Student: This site on a plant disease resistance protein mixes leucines and aromatic rings with polar groups across a short helix, a strand and loops. How can a binder cover the greasy parts while satisfying the hydrogen bonding groups among them?

The target sequence: MATLEKLPNLSILCLYDQPFIGRKMVCTPKGFPQLKSLILSNLYSLEEWCVGKEAMPSLCKLVIIKCFNLEMVPDGLRFITTLQELQIVDMPKSFEERIQVVNEEAGEDVFKVQHVPSIIIKTF

The starting minibinder: NNNIKNGYDLRLILPLSEEDTKRFVEMMREKSGGVIKIYEIEVEKLGPKLSKILVVFKDLEKMLEIILEIFIELNVQDPIIILRRIN

Modelled complex:
């Protein structure tokens, strides 16, 4: 992670099938300066994702697929005002409910993603 | 047989001509020599200035350091990196 976030021109990053073994993933402040799209798929060990201040300042698209132990979207996502699309695919129901409004009650994480114009939740 | 345990499959989609792609692969082999073992390199031309490089290896941090150096030296623009672990 630390080496990847320093790449000055990296525009699209896809992480599949546990490239990093750990419960916590950290995007440090100002990391991934040019990143436009991030796909996280099948990160089975991941429990906590932290996004530092001003990390991913150009991020437009975020896709999270089958990260079964990830408890919630990171707080730092609320500051990524460039984000246009968030896709949540085959994630636990508890994760999904945190970012949804059900019976006019907002989940605990809605404030982190309410700025995102397109939120797509799929289950296959 | 490239079925290595606890290795990595790194795919780079780079906006490089065929000649610059060959240079990229040459630099990757030069920088990895004696430092890490590369189990496989495949190159696929996707267009006149678009190439896909697949590399299979075990030492993730060393390979990423090598890739970073080459991206800087060749001023690679808008790379796409796809990284997965081979179980």
């Amino acid at each position: 992670m630390a080496t990847l976030e320093k790449l000055p021109n990296l525009s699209i990053l896809c992480l599949y099938d546990q490239p990093f073994i750990g419960r916590k993933m950290v995007c440090t402040p100002k990391g991934f300066p040019q990143l436009k799209s991030l796909i996280l798929s099948n990160l089975y060990s991941l429990e906590e994702w932290c996004v530092g201040k001003e990390a991913m300042p150009s991020l437009c698209k975020l896709v999270i697929i089958k990260c079964f132990n990830l408890e919630m979207v990171p707080d730092g996502l609320r500051f990524i005002t460039t984000l246009q699309e968030l896709q949540i695919v085959d994630m636990p129901k508890s994760f999904e409910e945190r970012i949804q409004v059900v019976n006019e009650e907002a989940g605990e994480d809605v404030f982190k993603v309410q700025h995102v114009p397109s939120i797509i939740i799929k289950t296959f | 047989n490239n079925n290595i345990k606890n290795g990595y499959d790194l795919r780079l989609i780079l906006p490089l001509s065929e000649e610059d792609t060959k240079r990229f692969v040459e630099m990757m082999r030069e920088k990895s020599g004696g430092v890490i073992k590369i189990y496989e390199i495949e190159v696929e031309k996707l267009g006149p200035k678009l190439s896909k490089i697949l590399v299979v290896f075990k030492d993730l941090e060393k390979m990423l350091e090598i890739i970073l150096e080459i991206f800087i030296e060749l001023n690679v623009q808008d790379p796409i990196i796809i990284l997965r672990r081979i179980n």

Tutor: The structures here are computed, so every effect on binding is a prediction, not a measurement. Initially, the binder's fourth strand pairs with the target's backbone from Ser11 to Tyr16, while its second helix covers target Thr3, Leu4, Leu7 and Phe20.

Student: The first mutant changes binder tyrosine 8 to tryptophan and leucine 68 to arginine. Tyr8, on the first strand, rests against target Pro19, and Leu68, on the second helix, against target Leu7. Would that hurt binding?

Tutor: No, it is predicted to help greatly, and both edits enter the running best. Trp8 hydrogen bonds to the target's Pro19 backbone, Arg68 still covers Leu7, and binder Phe71 reaches target Pro8, though binder Arg85 leaves target Gln18. The indole NH may supply a useful anchor, but neither edit is tested alone.

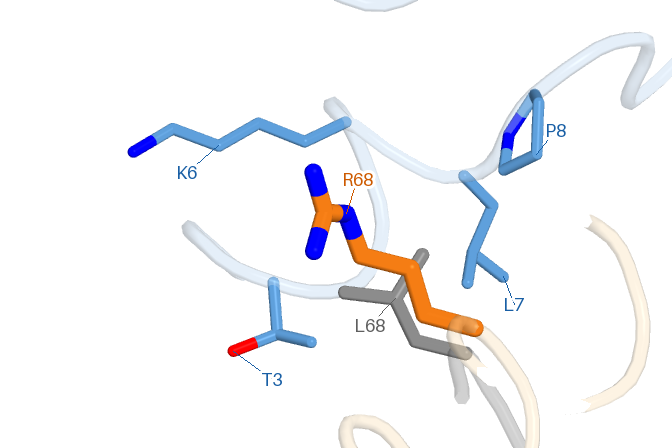
Leucine 68 to arginine beside target Thr3, Lys6, Leu7 and Pro8, with the old side chain gray, the new one orange and the target blue. Each close-up shows one of several predicted models, with close polar atoms joined by dashes; only those that persist from model to model count as bonds in the text.

Student: Loop residue Val76 makes a backbone hydrogen bond to target Asn9. With valine 76 to tyrosine, does the mutant bind less or more avidly?

Tutor: Far less avidly, by prediction, so valine stays. That bond survives and contacts even appear elsewhere, so the contacts don't explain the loss.

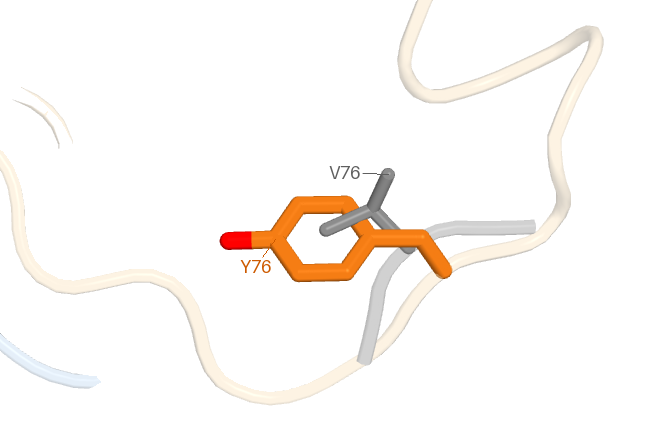
Valine 76 to tyrosine, with no target residue near enough to draw.

Student: Which way does affinity move with leucine 64 to methionine and asparagine 75 to leucine? Helical Leu64 lies against target Thr3 and Leu4, while loop residue Asn75 grazes target Asn9.

Tutor: Sharply downward in the model, and neither is kept. Met64 misses Leu4, Leu75 finds no lasting partner, and binder Trp8 loses its hydrogen bond. Branched leucine may fit position 64 better, though either edit could be responsible.

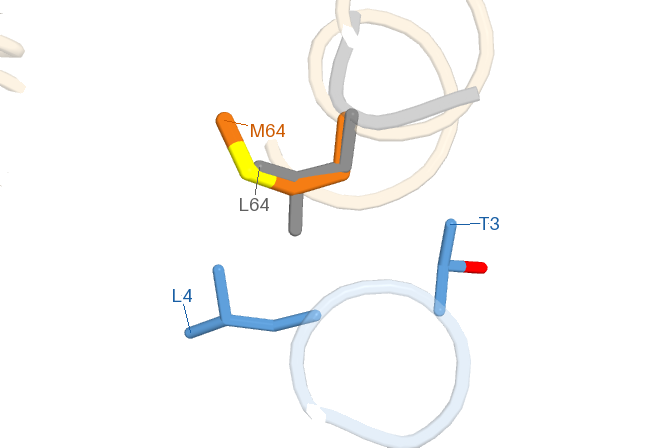
Leucine 64 to methionine beside target Thr3 and Leu4.

Student: Pro79, on the pairing strand, touches target Asn9 and Leu10 and bonds to Ser11. What happens to binding with proline 79 to alanine?

Tutor: Predicted binding increases, making this the running best. Ala79 still touches Leu10 and now pairs with the backbones of target Asn9, Ser11 and Ile12, while binder Asp78 also pairs with Asn9. Proline lacks an amide hydrogen and constrains the chain, so alanine probably lets the strands zip further.

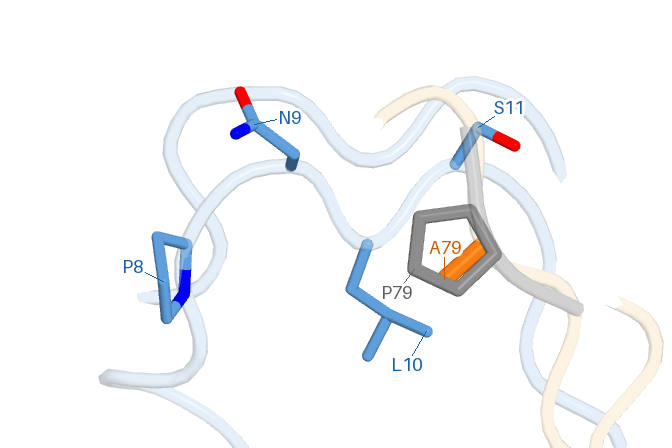
Proline 79 to alanine beside target Pro8, Asn9, Leu10 and Ser11.

Student: Further along, Ile81 nestles against target Leu10 and Leu13 and pairs with Ile12 and Cys14. Would isoleucine 81 to valine hurt?

Tutor: No, no real effect is expected, and the running best stands. Val81 keeps those contacts, although binder Ala79 loses one bond to target Ser11. The extra methyl group seems dispensable.

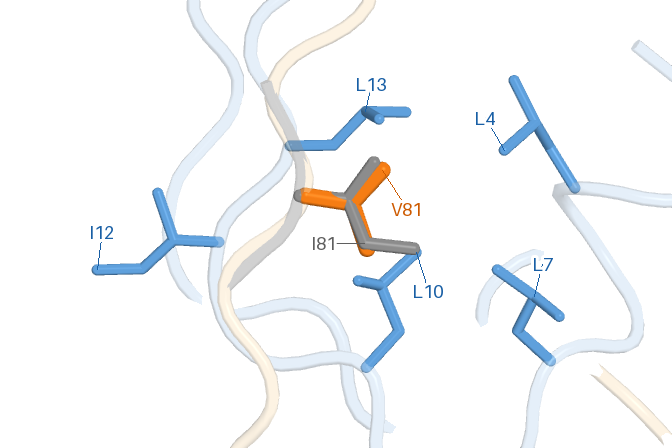
Isoleucine 81 to valine among target Leu4, Leu7, Leu10, Ile12 and Leu13.

Student: Take isoleucine 81 to valine again, with aspartate 9 to glutamine and isoleucine 82 to phenylalanine. Asp9, on the first strand, has no stable target contact, and Ile82 touches target Cys14 and Tyr16. Is binding less or more avid?

Tutor: More avid, as modelled, and all three carry forward. Gln9 hydrogen bonds to target Tyr16, and Phe82 covers Cys14 and Tyr16. Binder Arg85 gains backbone pairing with target Asp17, while Ala79 again loses a Ser11 bond. Since valine alone is neutral, the gain plausibly comes from one or both edits near Tyr16.

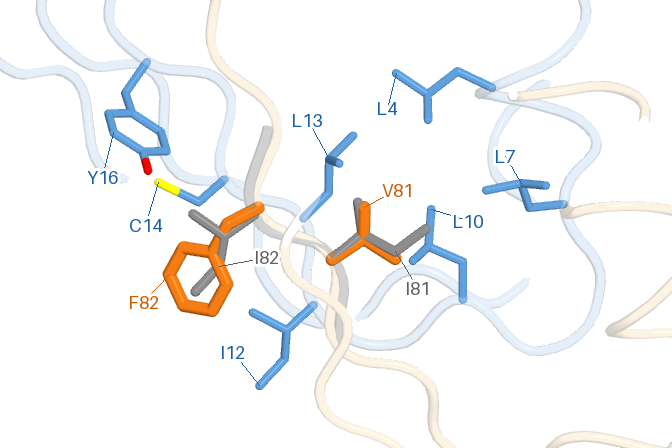
Isoleucine 81 to valine and isoleucine 82 to phenylalanine, with target residues including Leu10, Leu13, Cys14 and Tyr16.

Student: Where does affinity go with arginine 68 to isoleucine and aspartate 78 to threonine? Arg68 covers target Leu7, and loop residue Asp78 pairs with target Asn9.

Tutor: Downward, by prediction, so both are dropped. Ile68 touches target Lys6 as well as Leu7, and Thr78 trades the Asn9 pairing for a bond to target Ser11. Losing that pairing or arginine's charge could outweigh the additions.

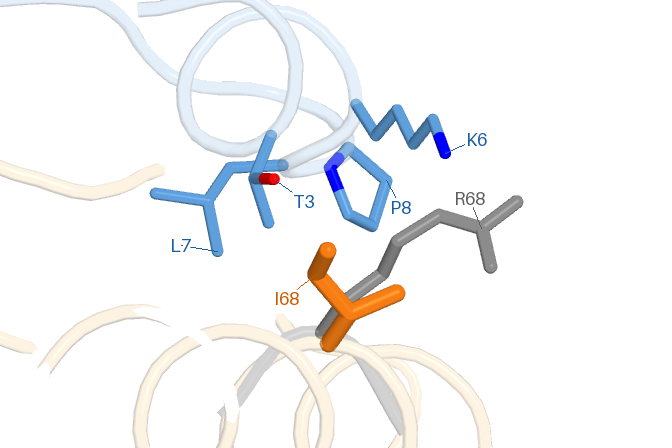
Arginine 68 to isoleucine beside target Thr3, Lys6, Leu7 and Pro8.

Student: Suppose the edits are glutamate 61 to proline, glutamate 65 to glutamine and alanine 79 to glycine. On the helix, Glu61 hydrogen bonds to target Thr3 and Glu65 skims it. Ala79 pairs with the target's backbone and touches Leu10. What happens?

Tutor: Computed binding decreases steeply, and none is kept. Pro61 loses the Thr3 bond, Gln65 still only skims, Gly79 leaves Leu10, and positions 78 and 79 stop pairing with target Asn9. A missing polar anchor and a floppier strand may both contribute.

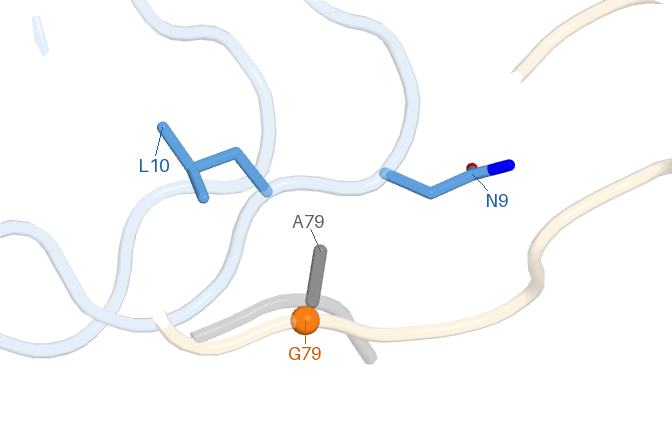
Alanine 79 to glycine beside target Asn9 and Leu10.

Student: Phe82 lies over target Cys14 and Tyr16. Would phenylalanine 82 to leucine weaken the hold?

Tutor: No, the prediction is about the same, and Phe82 stays. Leu82 touches only Cys14, suggesting that a ring against Tyr16 is not essential.

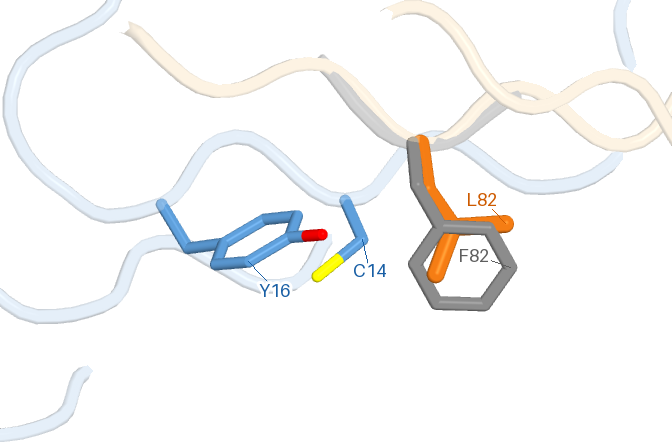
Phenylalanine 82 to leucine beside target Cys14 and Tyr16.

Student: Consider arginine 11 to valine, leucine 83 to tryptophan and arginine 84 to isoleucine. Binder Arg11, on the first strand, grazes target Tyr16, and Arg84 leans on it. Leu83 pairs with target Cys14 and Tyr16 and fits against Leu15 and Pro19. Less or more avid?

Tutor: Far less avid, by prediction, so the running best stands. The mutant has no reliable modelled placement, leaving no contacts to interpret. Tryptophan may be too bulky there, but removing either arginine could also matter.

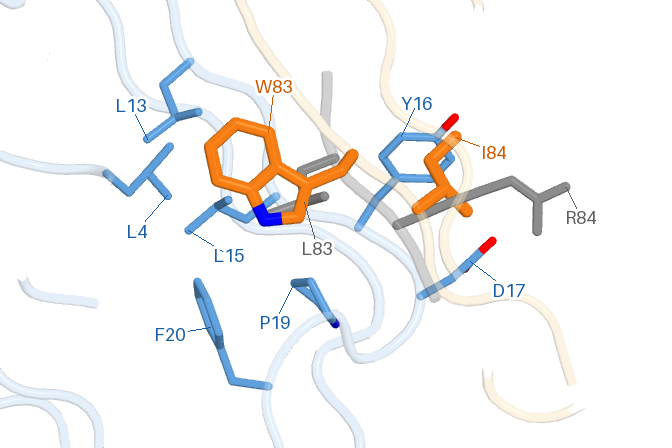
Leucine 83 to tryptophan and arginine 84 to isoleucine, laid onto the earlier design's pose near target Leu15, Tyr16, Asp17 and Pro19.

Student: Which direction does affinity take with glutamate 61 to leucine, arginine 68 to glutamine and alanine 79 to proline? The old residues engage target Thr3, Leu7 and the Asn9 to Ile12 stretch, respectively.

Tutor: Steeply downward in the model, and all are discarded. Leu61 loses the Thr3 bond, Gln68 shifts to target Lys6, and backbone pairing with Asn9 and Ile12 disappears. Proline probably undoes alanine's benefit, perhaps with added costs from the others.

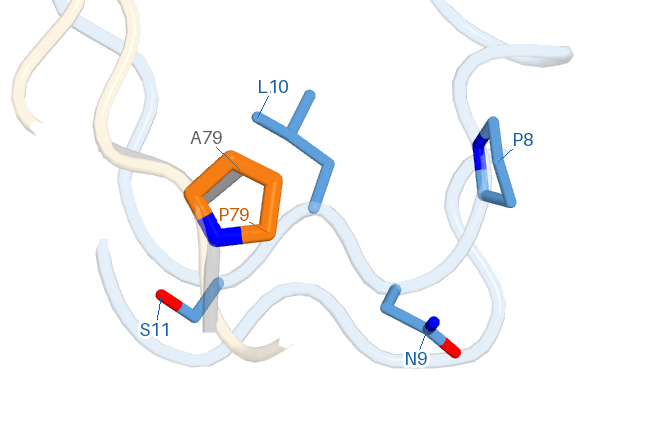
Alanine 79 to proline beside target Pro8, Asn9, Leu10 and Ser11.

Student: What happens with just arginine 68 to histidine, at the contact with target Leu7?

Tutor: Predicted binding decreases, so arginine stays. His68 also touches Leu7, so the contacts offer no explanation. Histidine is shorter and mostly uncharged, suggesting that reach or positive charge matters.

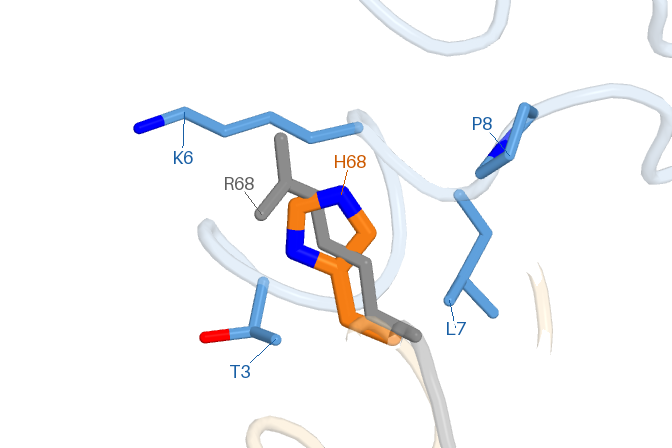
Arginine 68 to histidine beside target Thr3, Lys6, Leu7 and Pro8.

Student: Would arginine 68 to lysine with valine 81 to leucine hurt? Arg68 meets target Leu7, and Val81 meets target Leu10 and Leu13.

Tutor: No, little change is expected, and neither is adopted. Both keep those contacts, and Leu81 adds target Leu4 without evident benefit. Lysine fits the idea that position 68 suits a long, positive side chain.

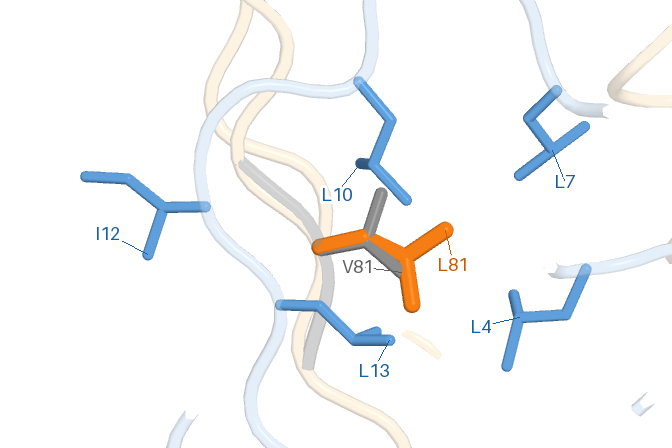
Valine 81 to leucine among target Leu4, Leu7, Leu10, Ile12 and Leu13.

Student: Glu65 skims target Thr3, and Val81 sits against target Leu10 and Leu13. Does a mutant with glutamate 65 to leucine and valine 81 to threonine bind less or more avidly?

Tutor: Less avidly, as computed, so neither carries forward. Leu65 settles onto Thr3, while Thr81 keeps its backbone pairing but loses Leu10. A hydroxyl among leucines is plausibly costly, though its effect isn't isolated.

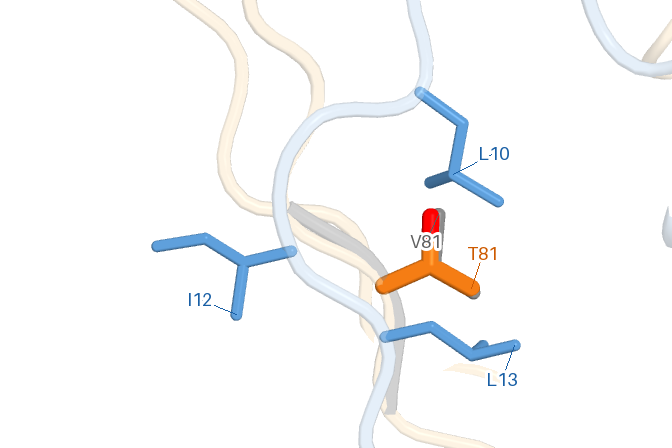
Valine 81 to threonine beside target Leu10, Ile12 and Leu13.

Student: How does affinity move with isoleucine 72 to alanine and aspartate 78 to arginine? Helical Ile72 brushes target Pro8, and Asp78 pairs with target Asn9.

Tutor: Downward, by prediction, leaving the running best unchanged. Ala72 has no persistent contact, and Arg78 only brushes target Asn9 and Ser11. Binder Ala79 regains a Ser11 bond, but the lost pairing or the smaller helix residue may count for more.

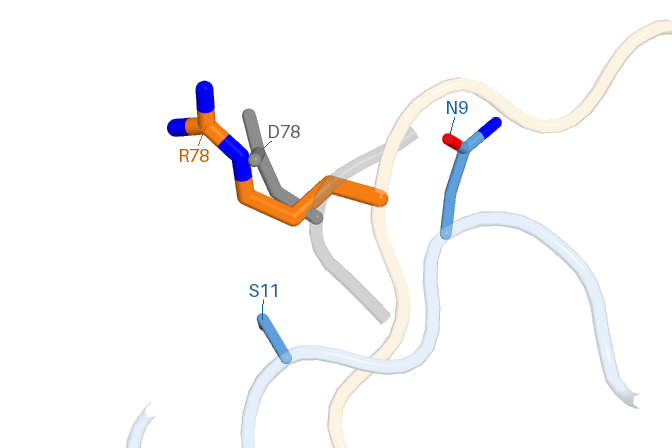
Aspartate 78 to arginine beside target Asn9 and Ser11.

Student: Suppose a mutant has glutamate 61 to leucine, aspartate 78 to leucine and isoleucine 80 to tyrosine. The first two bond to target Thr3 and Asn9, and strand residue Ile80 lies against target Ile12. What happens?

Tutor: Modelled binding decreases greatly, and none is retained. Leu78 and Tyr80 touch target Ser11, and Tyr80 keeps Ile12, but both hydrogen bonds vanish. Extra packing seems a poor substitute for them, though the blame can't be divided.

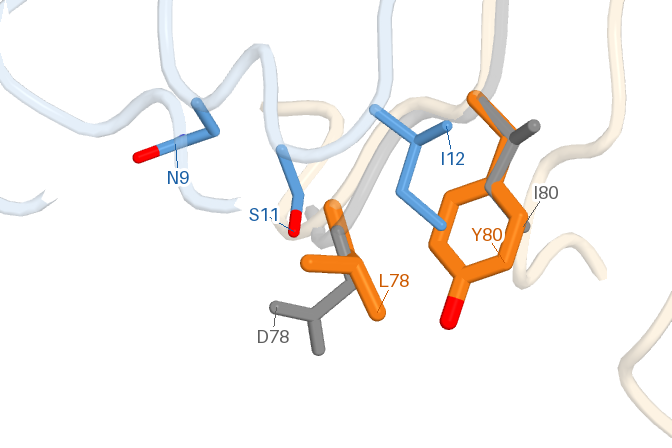
Aspartate 78 to leucine and isoleucine 80 to tyrosine beside target Asn9, Ser11 and Ile12.

Student: Arg85, on the pairing strand, bonds to the backbone of target Asp17 and touches Gln18 and Ile21. Would arginine 85 to valine hurt?

Tutor: Yes, it's predicted to hurt, so arginine stays. Val85 touches target Gln18 and Pro19 but loses Asp17 and Ile21, and binder Trp8 loses its bond to Pro19. The short, branched side chain may fit this target loop less well.

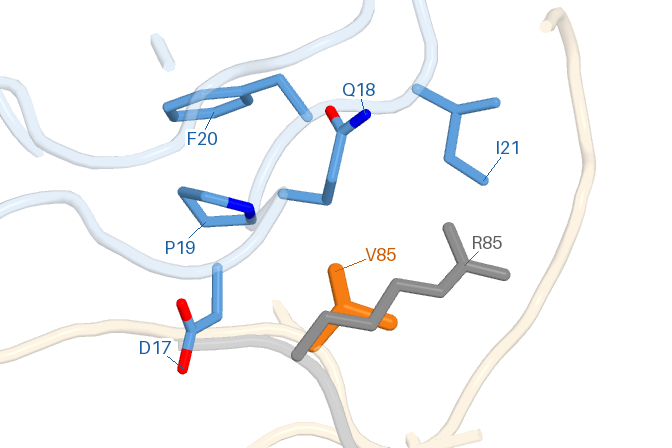
Arginine 85 to valine beside target Asp17, Gln18, Pro19, Phe20 and Ile21.

Student: Which design is best overall?

Tutor: The one carrying Trp8, Gln9, Arg68, Ala79, Val81 and Phe82, which is predicted to bind far better than the start.

Its sequence: NNNIKNGWQLRLILPLSEEDTKRFVEMMREKSGGVIKIYEIEVEKLGPKLSKILVVFKDLEKMLEIIREIFIELNVQDAIVFLRRIN

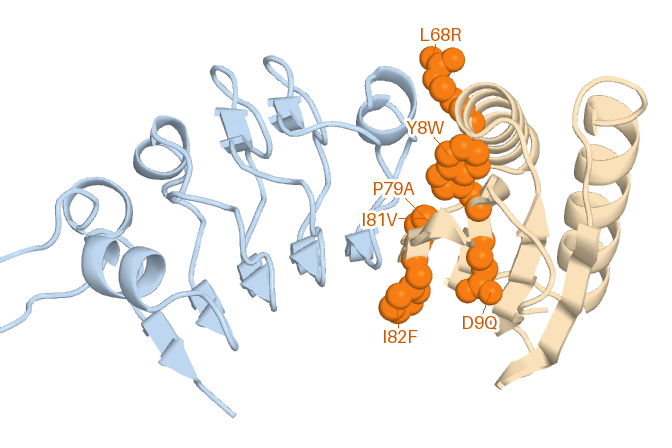
The whole final complex, with the target pale blue, the binder pale orange and side chains that differ from the start as orange spheres.

Student: So what does this target want from a binder?

Tutor: The predictions favor extended backbone pairing, from binder Asp78 to Arg85 along target Asn9 to Asp17. Alanine suits binder position 79, offering an amide hydrogen and a methyl group. Position 81 accepts isoleucine, valine or leucine, and 82 accepts phenylalanine or leucine, between the greasy Ile80 and Leu83.

On the binder's helix, Leu60, Leu64 and Phe71 cover hydrophobic surface, Glu61 bonds to target Thr3, and position 68 appears to prefer a long, positive side chain. Binder Trp8 and Gln9 add hydrogen bonds to target Pro19 and Tyr16, though their separate worth is uncertain.

Single edits in the binder argue against proline at 79, tyrosine at 76, histidine at 68 and valine at 85. More tentatively, since the edits come in groups, the predictions disfavor glycine at 79, a polar residue at 81, great bulk at 83, and replacing Glu61, Leu64 or Asp78.